Researcher: A phenylalanine sits on a helix at this site, near cysteines and basic residues. The target is a cytochrome c7-like domain-containing protein from an Acidobacteriota bacterium, possibly just one domain, and the binder is a nanobody, numbered sequentially.

Target: MHLPQAWTFAPLCISLAGLLFAQACARRDVAQPIAFPHRVHAEKKIRCTFCHAGAERNSQATLPSVTLCMSCHSVVKADAPEIVKVKSYLDSKTEIPWRRIYRLDPEAEVFFNHHRHAAAAVPCATCHGDVASRDVLVREVNLEMGFCVRCHRAAQAKFRDARLASDCATCHR

Starting binder: EVQLVESGGGLVQTGDSLRLSCAASGSTSSIDSMAWFRQAPGKQRELVARVINEGFTIYADFAKVRFTISRDTAKQTVYLQMSSLRPEDTAVYYCAVTRGQREYWGQGTQVTVSS

Predicted complex (target, then binder):
């Protein structure tokens, strides 16, 4: 009498665990106010830092202004529906309300500096994935502590003191 | 900070060629793009051409055939080669430089094309 009831619950538990695992591995698409294809701009050889100027100079990479977009799009595909939307932000003197795709968990208390990684010649794709081939961005890289530590250990010769590469205080303040 | 010095403007006749130059001084390794704009009397300032790092160039429709923008990285100078000039090209031509999403402007050089 007890065997038939026990095996009835086992398939349900396996299915629920499989669904939870699948959701944890799924990429997340984020709807953006403007459909911006990184691929098209990368094919024109426009540097990442042309749009993300803060990546070379600051801890934050920054996002491009509407004025920067219209510095080309005043004459390039000016009548395209997405460019008309960009123009409307310029005319109303507001910035595009981009949704950030890559952010560190603020509760992780990690102090990240783009400038230092740019100076070390770390490729953007190492942390951001193959953005240059994307029409729609997704989160392709899991920026967990193990990711940072593995890279820092492999590059410890670039640190003032090799022990700083994985010292907790290097990232957490 | 970027300082811009424009030269090469003047009075020419229809069909002539003219080369404008704009020398940038200051931190030239941080310049993202260099451009030429023009403003005819009573009109809005309009883009003529832009060159972006990696050598990508864009042109306004009126400029695509007759004008060529180029950059000499060693001299930090942008040029506008204008050919087959027409009276409609008469304007003050301005050099512009983009650095850190800021735009810097020259004082302009007059181009006048007579019949």
């Amino acid at each position: 009498m007890h065997l038939p009831q026990a095996w009835t619950f086992a398939p349900l538990c396996i299915s629920l665990a499989g669904l939870l695992f699948a959701q944890a591995c799924a990429r997340r698409d984020v709807a953006q106010p403007i459909a911006f294809p990184h691929r098209v701009h990368a094919e024109k050889k426009i540097r990442c830092t042309f749009c993300h100027a803060g990546a070379e100079r600051n801890s934050q990479a920054t996002l491009p202004s509407v004025t920067l977009c219209m510095s080309c799009h005043s004459v390039v595909k000016a009548d395209a529906p997405e460019i008309v939307k960009v123009k409307s932000y310029l005319d109303s003197k507001t910035e595009i309300p981009w949704r950030r795709i890559y952010r560190l968990d603020p509760e992780a208390e990690v102090f990240f500096n783009h400038h230092r990684h740019a100076a070390a010649a770390v490729p953007c794709a190492t942390c951001h994935g193959d953005v240059a081939s994307r029409d729609v961005l997704v989160r392709e890289v899991n920026l967990e502590m193990g990711f940072c530590v593995r890279c820092h250990r492999a590059a410890q010769a670039k640190f003032r003191d090799a022990r700083l590469a994985s010292d907790c205080a290097t990232c957490h303040r | 900070e970027v300082q811009l010095v424009e030269s090469g403007g003047g009075l020419v006749q229809t069909g002539d060629s003219l080369r404008l130059s704009c020398a940038a001084s200051g931190s030239t390794s941080s310049i993202d793009s260099m451009a030429w704009f023009r403003q005819a009397p009573g009109k809005q300032r309009e883009l003529v051409a832009r060159v972006i790092n990696e050598g990508f160039t864009i042109y306004a429709d009126f400029a695509k055939v007759r004008f060529t923008i180029s950059r000499d990285t060693a001299k930090q100078t942008v040029y506008l080669q204008m050919s087959s000039l027409r009276p409609e090209d008469t304007a003050v031509y301005y050099c512009a430089v983009t650095r850190g999403q800021r735009e810097y402007w020259g004082q302009g050089t007059q181009v006048t094309v007579s019949s």

Modeller: Every structure and binding effect here is computed, with nothing measured. That phenylalanine is target Phe50, and binder Asp32 and Ile52 start out against it. Most contacts come from the binder's CDR2 loop.

Researcher: Does swapping binder Gly100 to Arg make binding tighter or looser?

Modeller: Tighter, by prediction, so this becomes the best design so far. In CDR3, glycine only grazes target Ala53 and Arg57, whereas arginine lies against Arg57. The added packing may outweigh the repulsion between like charges. Binder Gln101 also gains contact with target Ala53 and loses a hydrogen bond to the backbone of target Ser65.

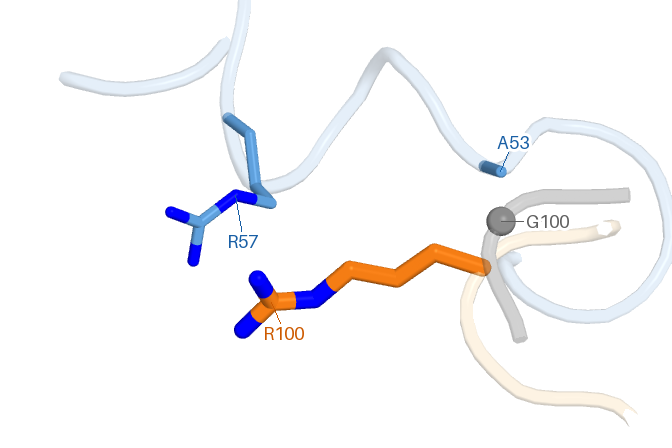
Gly100 to Arg near target Ala53 and Arg57, with the old side chain gray, the new one orange and target residues blue. Here and below, any dashes link polar atoms that lie close in one sampled model; the text follows the consensus of the predictions, so the two can differ.

Researcher: Do Arg50 to Gln, Ile58 to Leu and Tyr59 to Gln together push affinity up or down?

Modeller: Far down, in the prediction, with no reliable placement of the binder. Within CDR2, Arg50 normally hydrogen-bonds to the backbone of target Ser71, Ile58 rests on target Cys72, Val75 and Val76, and Tyr59 brushes Val75. No single swap can be blamed.

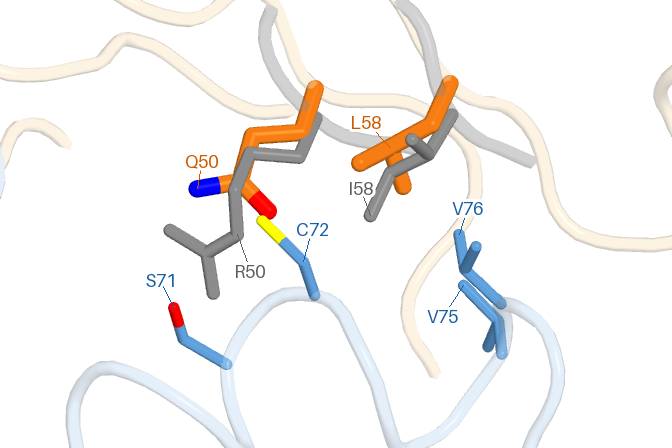
Ile58 to Leu and Arg50 to Gln beside target Ser71, Cys72, Val75 and Val76.

Researcher: How would binding shift with Ile58 to His alone?

Modeller: It is predicted to weaken greatly, leaving no trustworthy binding arrangement. The target's Cys72, Val75 and Val76 form a nonpolar patch, which presumably suits branched isoleucine better than a flat, polar ring.

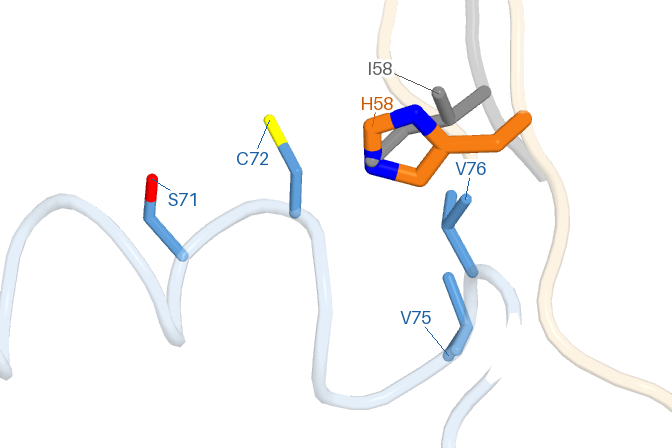
Ile58 to His near target Cys72, Val75 and Val76.

Researcher: Does Phe56 to Ser make this a weaker binder?

Modeller: Yes, weaker as modelled. The CDR2 ring lies against target Lys44 and Ile46. Serine instead hydrogen-bonds to the Lys44 backbone, and binder Ile52 picks up contact with Ile46, but these apparently cannot replace the ring's broad surface.

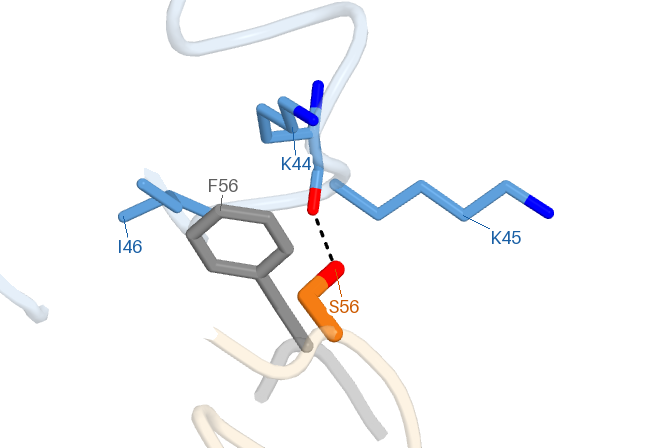
Phe56 to Ser beside target Lys44, Lys45 and Ile46.

Researcher: What does Ser33 to Pro do to binding?

Modeller: It sharply weakens predicted binding, and the binder finds no dependable position. Ser33, in CDR1, only skims target Phe50, so lost contact explains little. Proline restricts the backbone and may distort the loop.

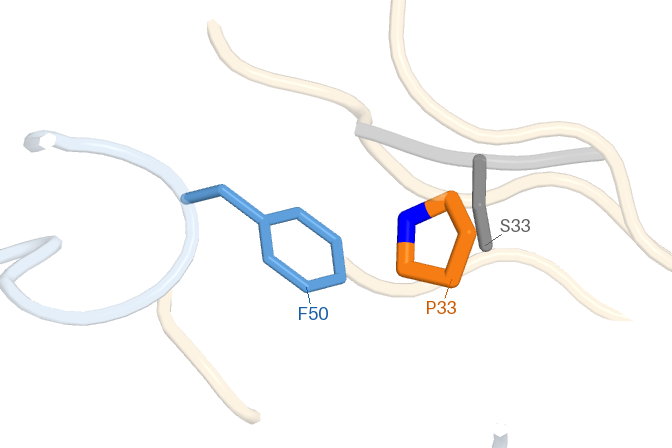
Ser33 to Pro next to target Phe50.

Researcher: Is the Ile31 to Leu variant tighter or looser?

Modeller: Neither; it is expected to bind about as well, and Ile31 stays. This CDR1 isoleucine has no lasting target contact, and leucine merely brushes target Arg47, probably too lightly to matter.

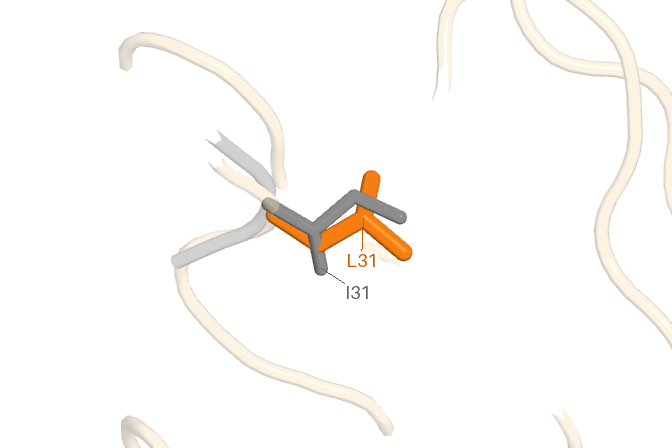
Ile31 to Leu, with no target residue close enough to be drawn.

Researcher: Which way does affinity go with Ile31 to Val, Arg50 to Met and Ile52 to Leu?

Modeller: Steeply down, by computation, and the binder cannot be placed with confidence. Methionine cannot donate arginine's hydrogen bond to target Ser71, and leucine branches differently from Ile52, which fits against target Phe50 and Cys72. Either could matter, though the swaps are not separated.

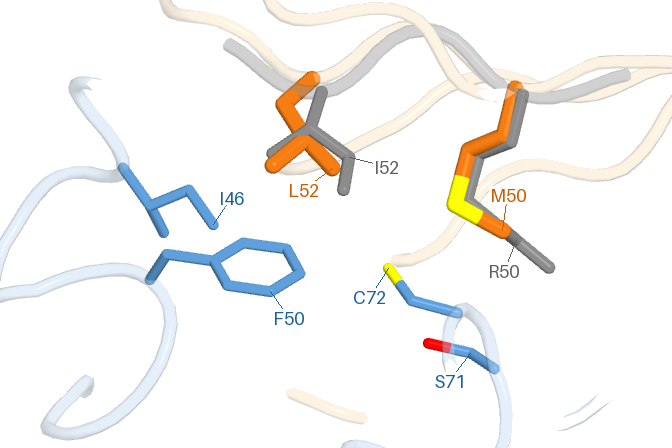
Ile52 to Leu and Arg50 to Met near target Ile46, Phe50, Ser71 and Cys72.

Researcher: How would binding change if the binder took on Ser33 to Glu?

Modeller: It is expected to weaken drastically, with no convincing arrangement of the complex. Serine's light touch on target Phe50 doesn't account for that. With the proline result, it suggests this spot tolerates neither a long, charged side chain nor a constrained backbone.

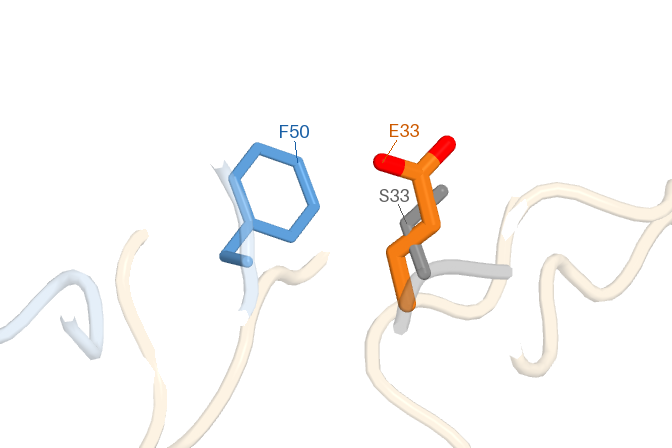
Ser33 to Glu next to target Phe50.

Researcher: Do Ile31 to Val, Arg50 to Asp and Ile52 to Pro weaken the binder?

Modeller: Yes, severely in the prediction, and its placement becomes uncertain. Aspartate is short and cannot donate a hydrogen bond to the backbone of target Ser71. Proline may bend CDR2 where isoleucine meets target Phe50 and Cys72. Their separate effects are unknown.

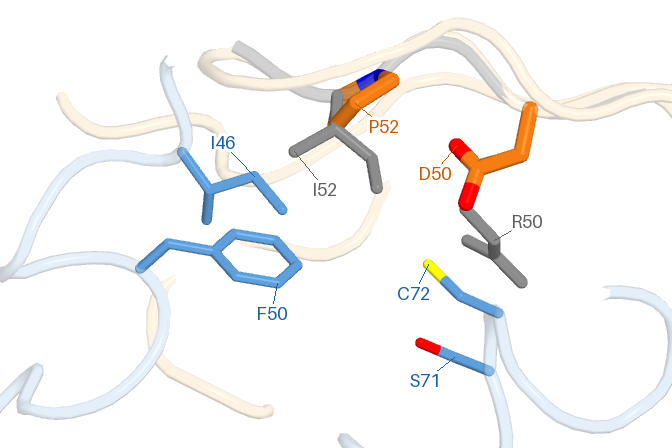
Arg50 to Asp and Ile52 to Pro, laid onto the earlier design's pose, near target Phe50, Ser71 and Cys72.

Researcher: What effect does Asn53 to Met have?

Modeller: It weakens modelled binding. Both side chains sit against target Arg47 from CDR2, so the contacts don't explain the drop. A polar group may simply suit that charged neighbor better.

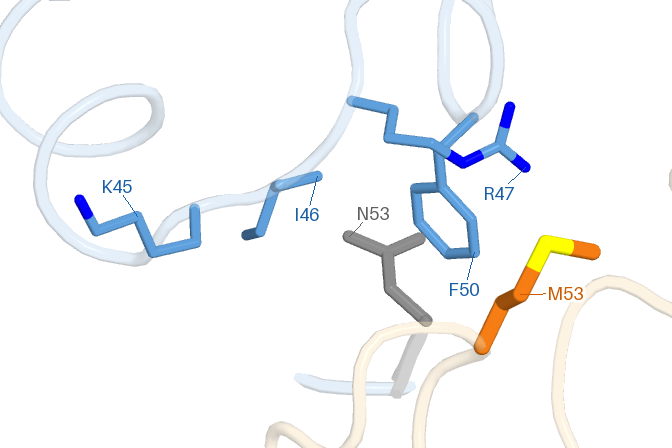
Asn53 to Met beside target Lys45, Ile46, Arg47 and Phe50.

Researcher: Does Arg50 to His bind more tightly or more loosely?

Modeller: Much more loosely, by prediction, without a credible docked position. This variant isolates Arg50. Histidine is shorter and mostly uncharged, and probably cannot reproduce arginine's packing and hydrogen bond at target Ser71.

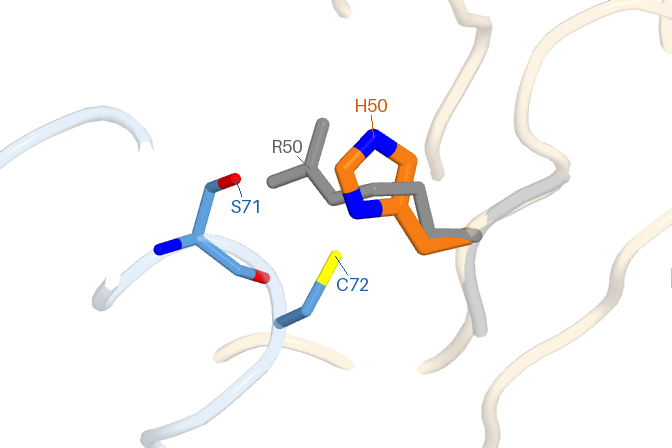
Arg50 to His near target Ser71 and Cys72.

Researcher: Do Ser33 to Ala, Asn53 to Gln and Gly55 to Asp move affinity up or down?

Modeller: Far up, as computed, and all three carry forward in the best design so far. Where asparagine just rests on target Arg47, glutamine hydrogen-bonds to the backbones of target Lys45 and Arg47 and lies against Ile46 and Arg47. Binder Ala33 and Asp55 make no persistent target contact, and Phe56 loses touch with target Ile46. This variant alone cannot divide the credit.

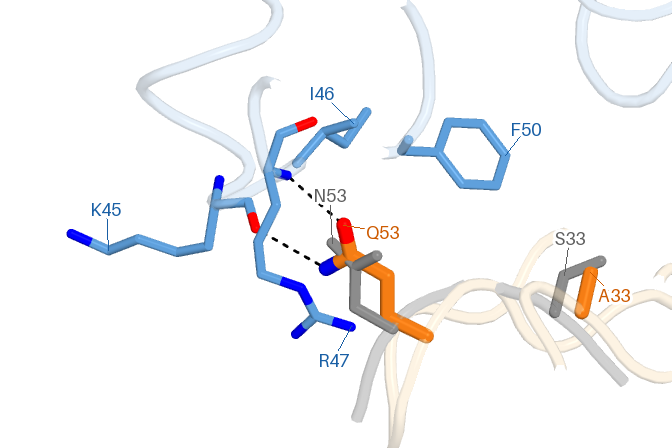
Asn53 to Gln and Ser33 to Ala near target Lys45, Ile46, Arg47 and Phe50.

Researcher: How would binding shift with only Gln53 to Asn?

Modeller: It is predicted to weaken greatly, which shows that glutamine matters in this design. Asparagine still hydrogen-bonds to target Arg47 and the Lys45 backbone, but misses the Arg47 backbone and Ile46. Glutamine's extra methylene seems to provide the reach.

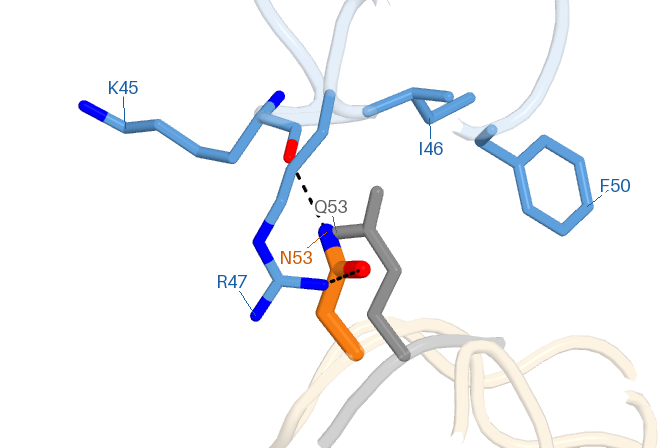
Gln53 to Asn beside target Lys45, Ile46 and Arg47.

Researcher: Does Gln53 to Ser give a weaker binder?

Modeller: Yes, far weaker as modelled. Serine trades glutamine's contacts for a hydrogen bond to the backbone of target Lys44 and packing against Lys45. Binder Asp32 and Asp55 gain salt bridges with target Arg47 and Lys45, respectively. However, binder Glu54 loses its bridge to Arg47, Leu47 leaves target Val75, and Ile52 leaves target Phe50. The new charge pairs apparently don't compensate.

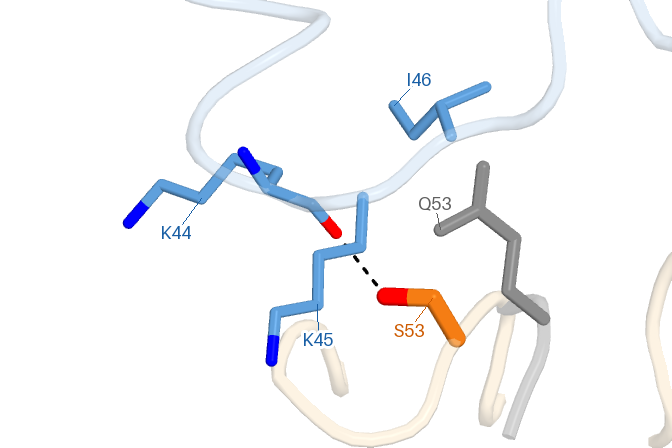
Gln53 to Ser, with the old binder laid onto the new pose, near target Lys44, Lys45 and Ile46.

Researcher: What do Ile52 to Leu, Phe56 to Lys and Tyr59 to Glu do?

Modeller: They weaken predicted binding greatly, and the binder sits differently. Residue 52 moves from target Phe50 and Cys72 to Lys45 and Ile46. Binder Lys56 meets target Lys44 and Lys45, a possibly unfavorable crowding of positive charge, while Glu59 grazes target Val76 where tyrosine grazed Val75. The cause cannot be narrowed to one swap.

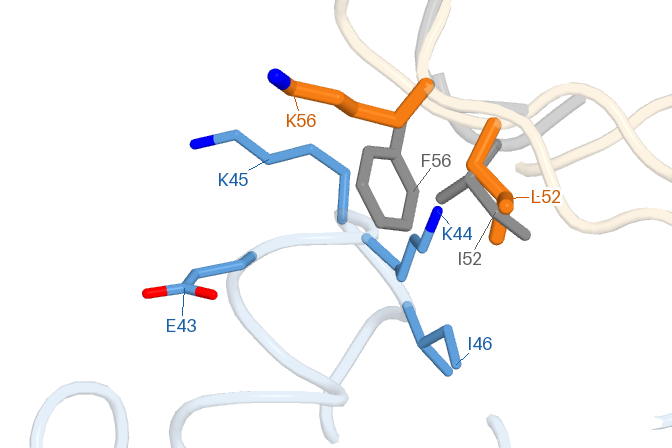
Ile52 to Leu and Phe56 to Lys, with the old binder laid onto the new pose, near target Lys44, Lys45 and Ile46.

Researcher: Is binding tighter or looser with Phe56 to Trp, Tyr59 to His and Arg100 to Leu?

Modeller: Much looser, in the prediction. Tryptophan keeps target Lys44 and adds Ile46, histidine brushes target Val75 as tyrosine does, and leucine still lies on target Arg57. Binder Arg99 now approaches that like-charged Arg57, but the contacts hardly explain so large a loss.

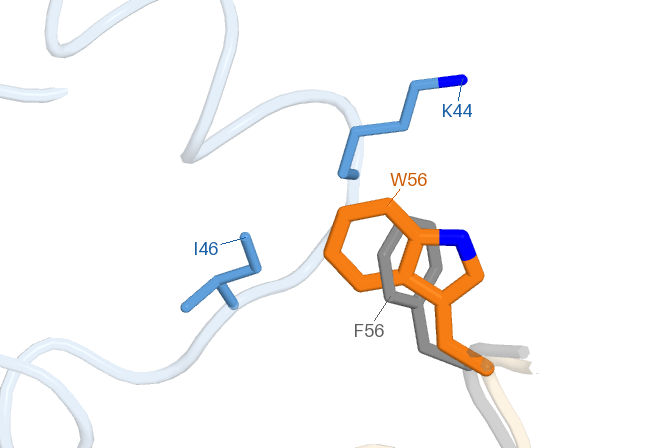
Phe56 to Trp beside target Lys44 and Ile46.

Researcher: Do Ser29 to Phe, Gln53 to Asn and Arg100 to Asn raise or lower affinity?

Modeller: They lower computed affinity. Binder residue 29, in CDR1, makes no steady contact either way. Asn53 again misses target Ile46 and the Arg47 backbone, although binder Phe56 regains Ile46, and Asn100 only skims target Ala53 and Arg57. The drop is smaller than with Gln53 to Asn alone, for reasons that remain unclear.

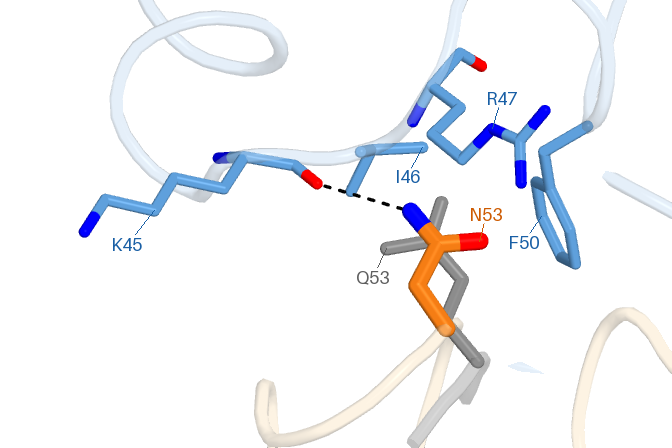
Gln53 to Asn near target Lys45, Ile46, Arg47 and Phe50.

Researcher: How would binding respond to Ser30 to Glu?

Modeller: It is not expected to shift, so Ser30 stays. This CDR1 serine just grazes target Arg57, while glutamate presses against it and forms a salt bridge. The cost of shedding water from both charges may cancel the benefit.

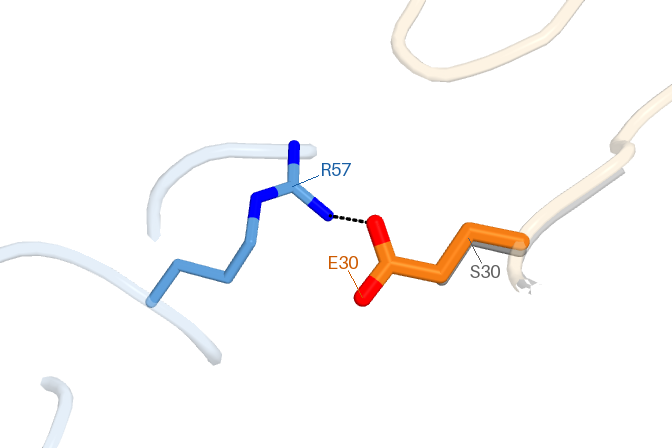
Ser30 to Glu beside target Arg57.

Researcher: Which design comes out best overall?

Modeller: The one with Ser33 to Ala, Asn53 to Gln, Gly55 to Asp and Gly100 to Arg. It is predicted to bind far better than the start, with moderate confidence in its interface.

Final binder: EVQLVESGGGLVQTGDSLRLSCAASGSTSSIDAMAWFRQAPGKQRELVARVIQEDFTIYADFAKVRFTISRDTAKQTVYLQMSSLRPEDTAVYYCAVTRRQREYWGQGTQVTVSS

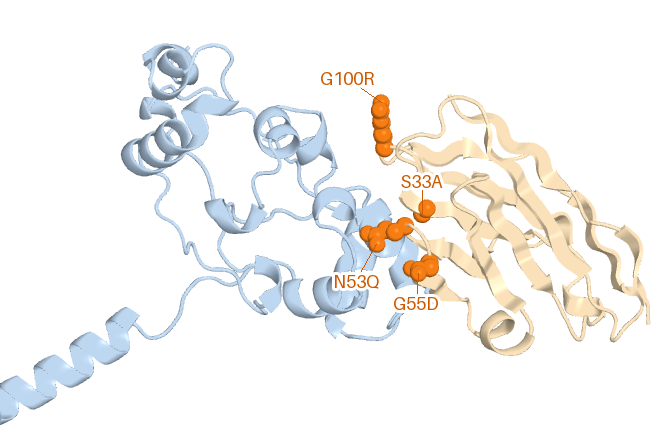
The whole final complex, with the target pale blue, the binder pale orange and side chains that differ from the start as orange spheres.

Researcher: What does this target want from a binder?

Modeller: The predictions favor an interface carried by CDR2. Binder position 50 needs arginine's long hydrogen-bond donor for target Ser71, and position 53 needs glutamine's reach and amide for the backbones of target Lys45 and Arg47. Branched, nonpolar Ile58 suits target Cys72, Val75 and Val76, and aromatic Phe56 suits target Lys44. Ile52 covers target Phe50 and Cys72, though it is never swapped alone.

Around these, binder Glu54 pairs with target Arg47, framework Leu47 rests on target Val75, and arginine at 100 is favored over glycine despite the charge of target Arg57. The predictions argue for a small residue at binder position 33, avoiding proline and glutamate, and against histidine at 50 or 58, serine at 56, and shorter side chains or methionine at 53. An extra salt bridge alone promises no gain.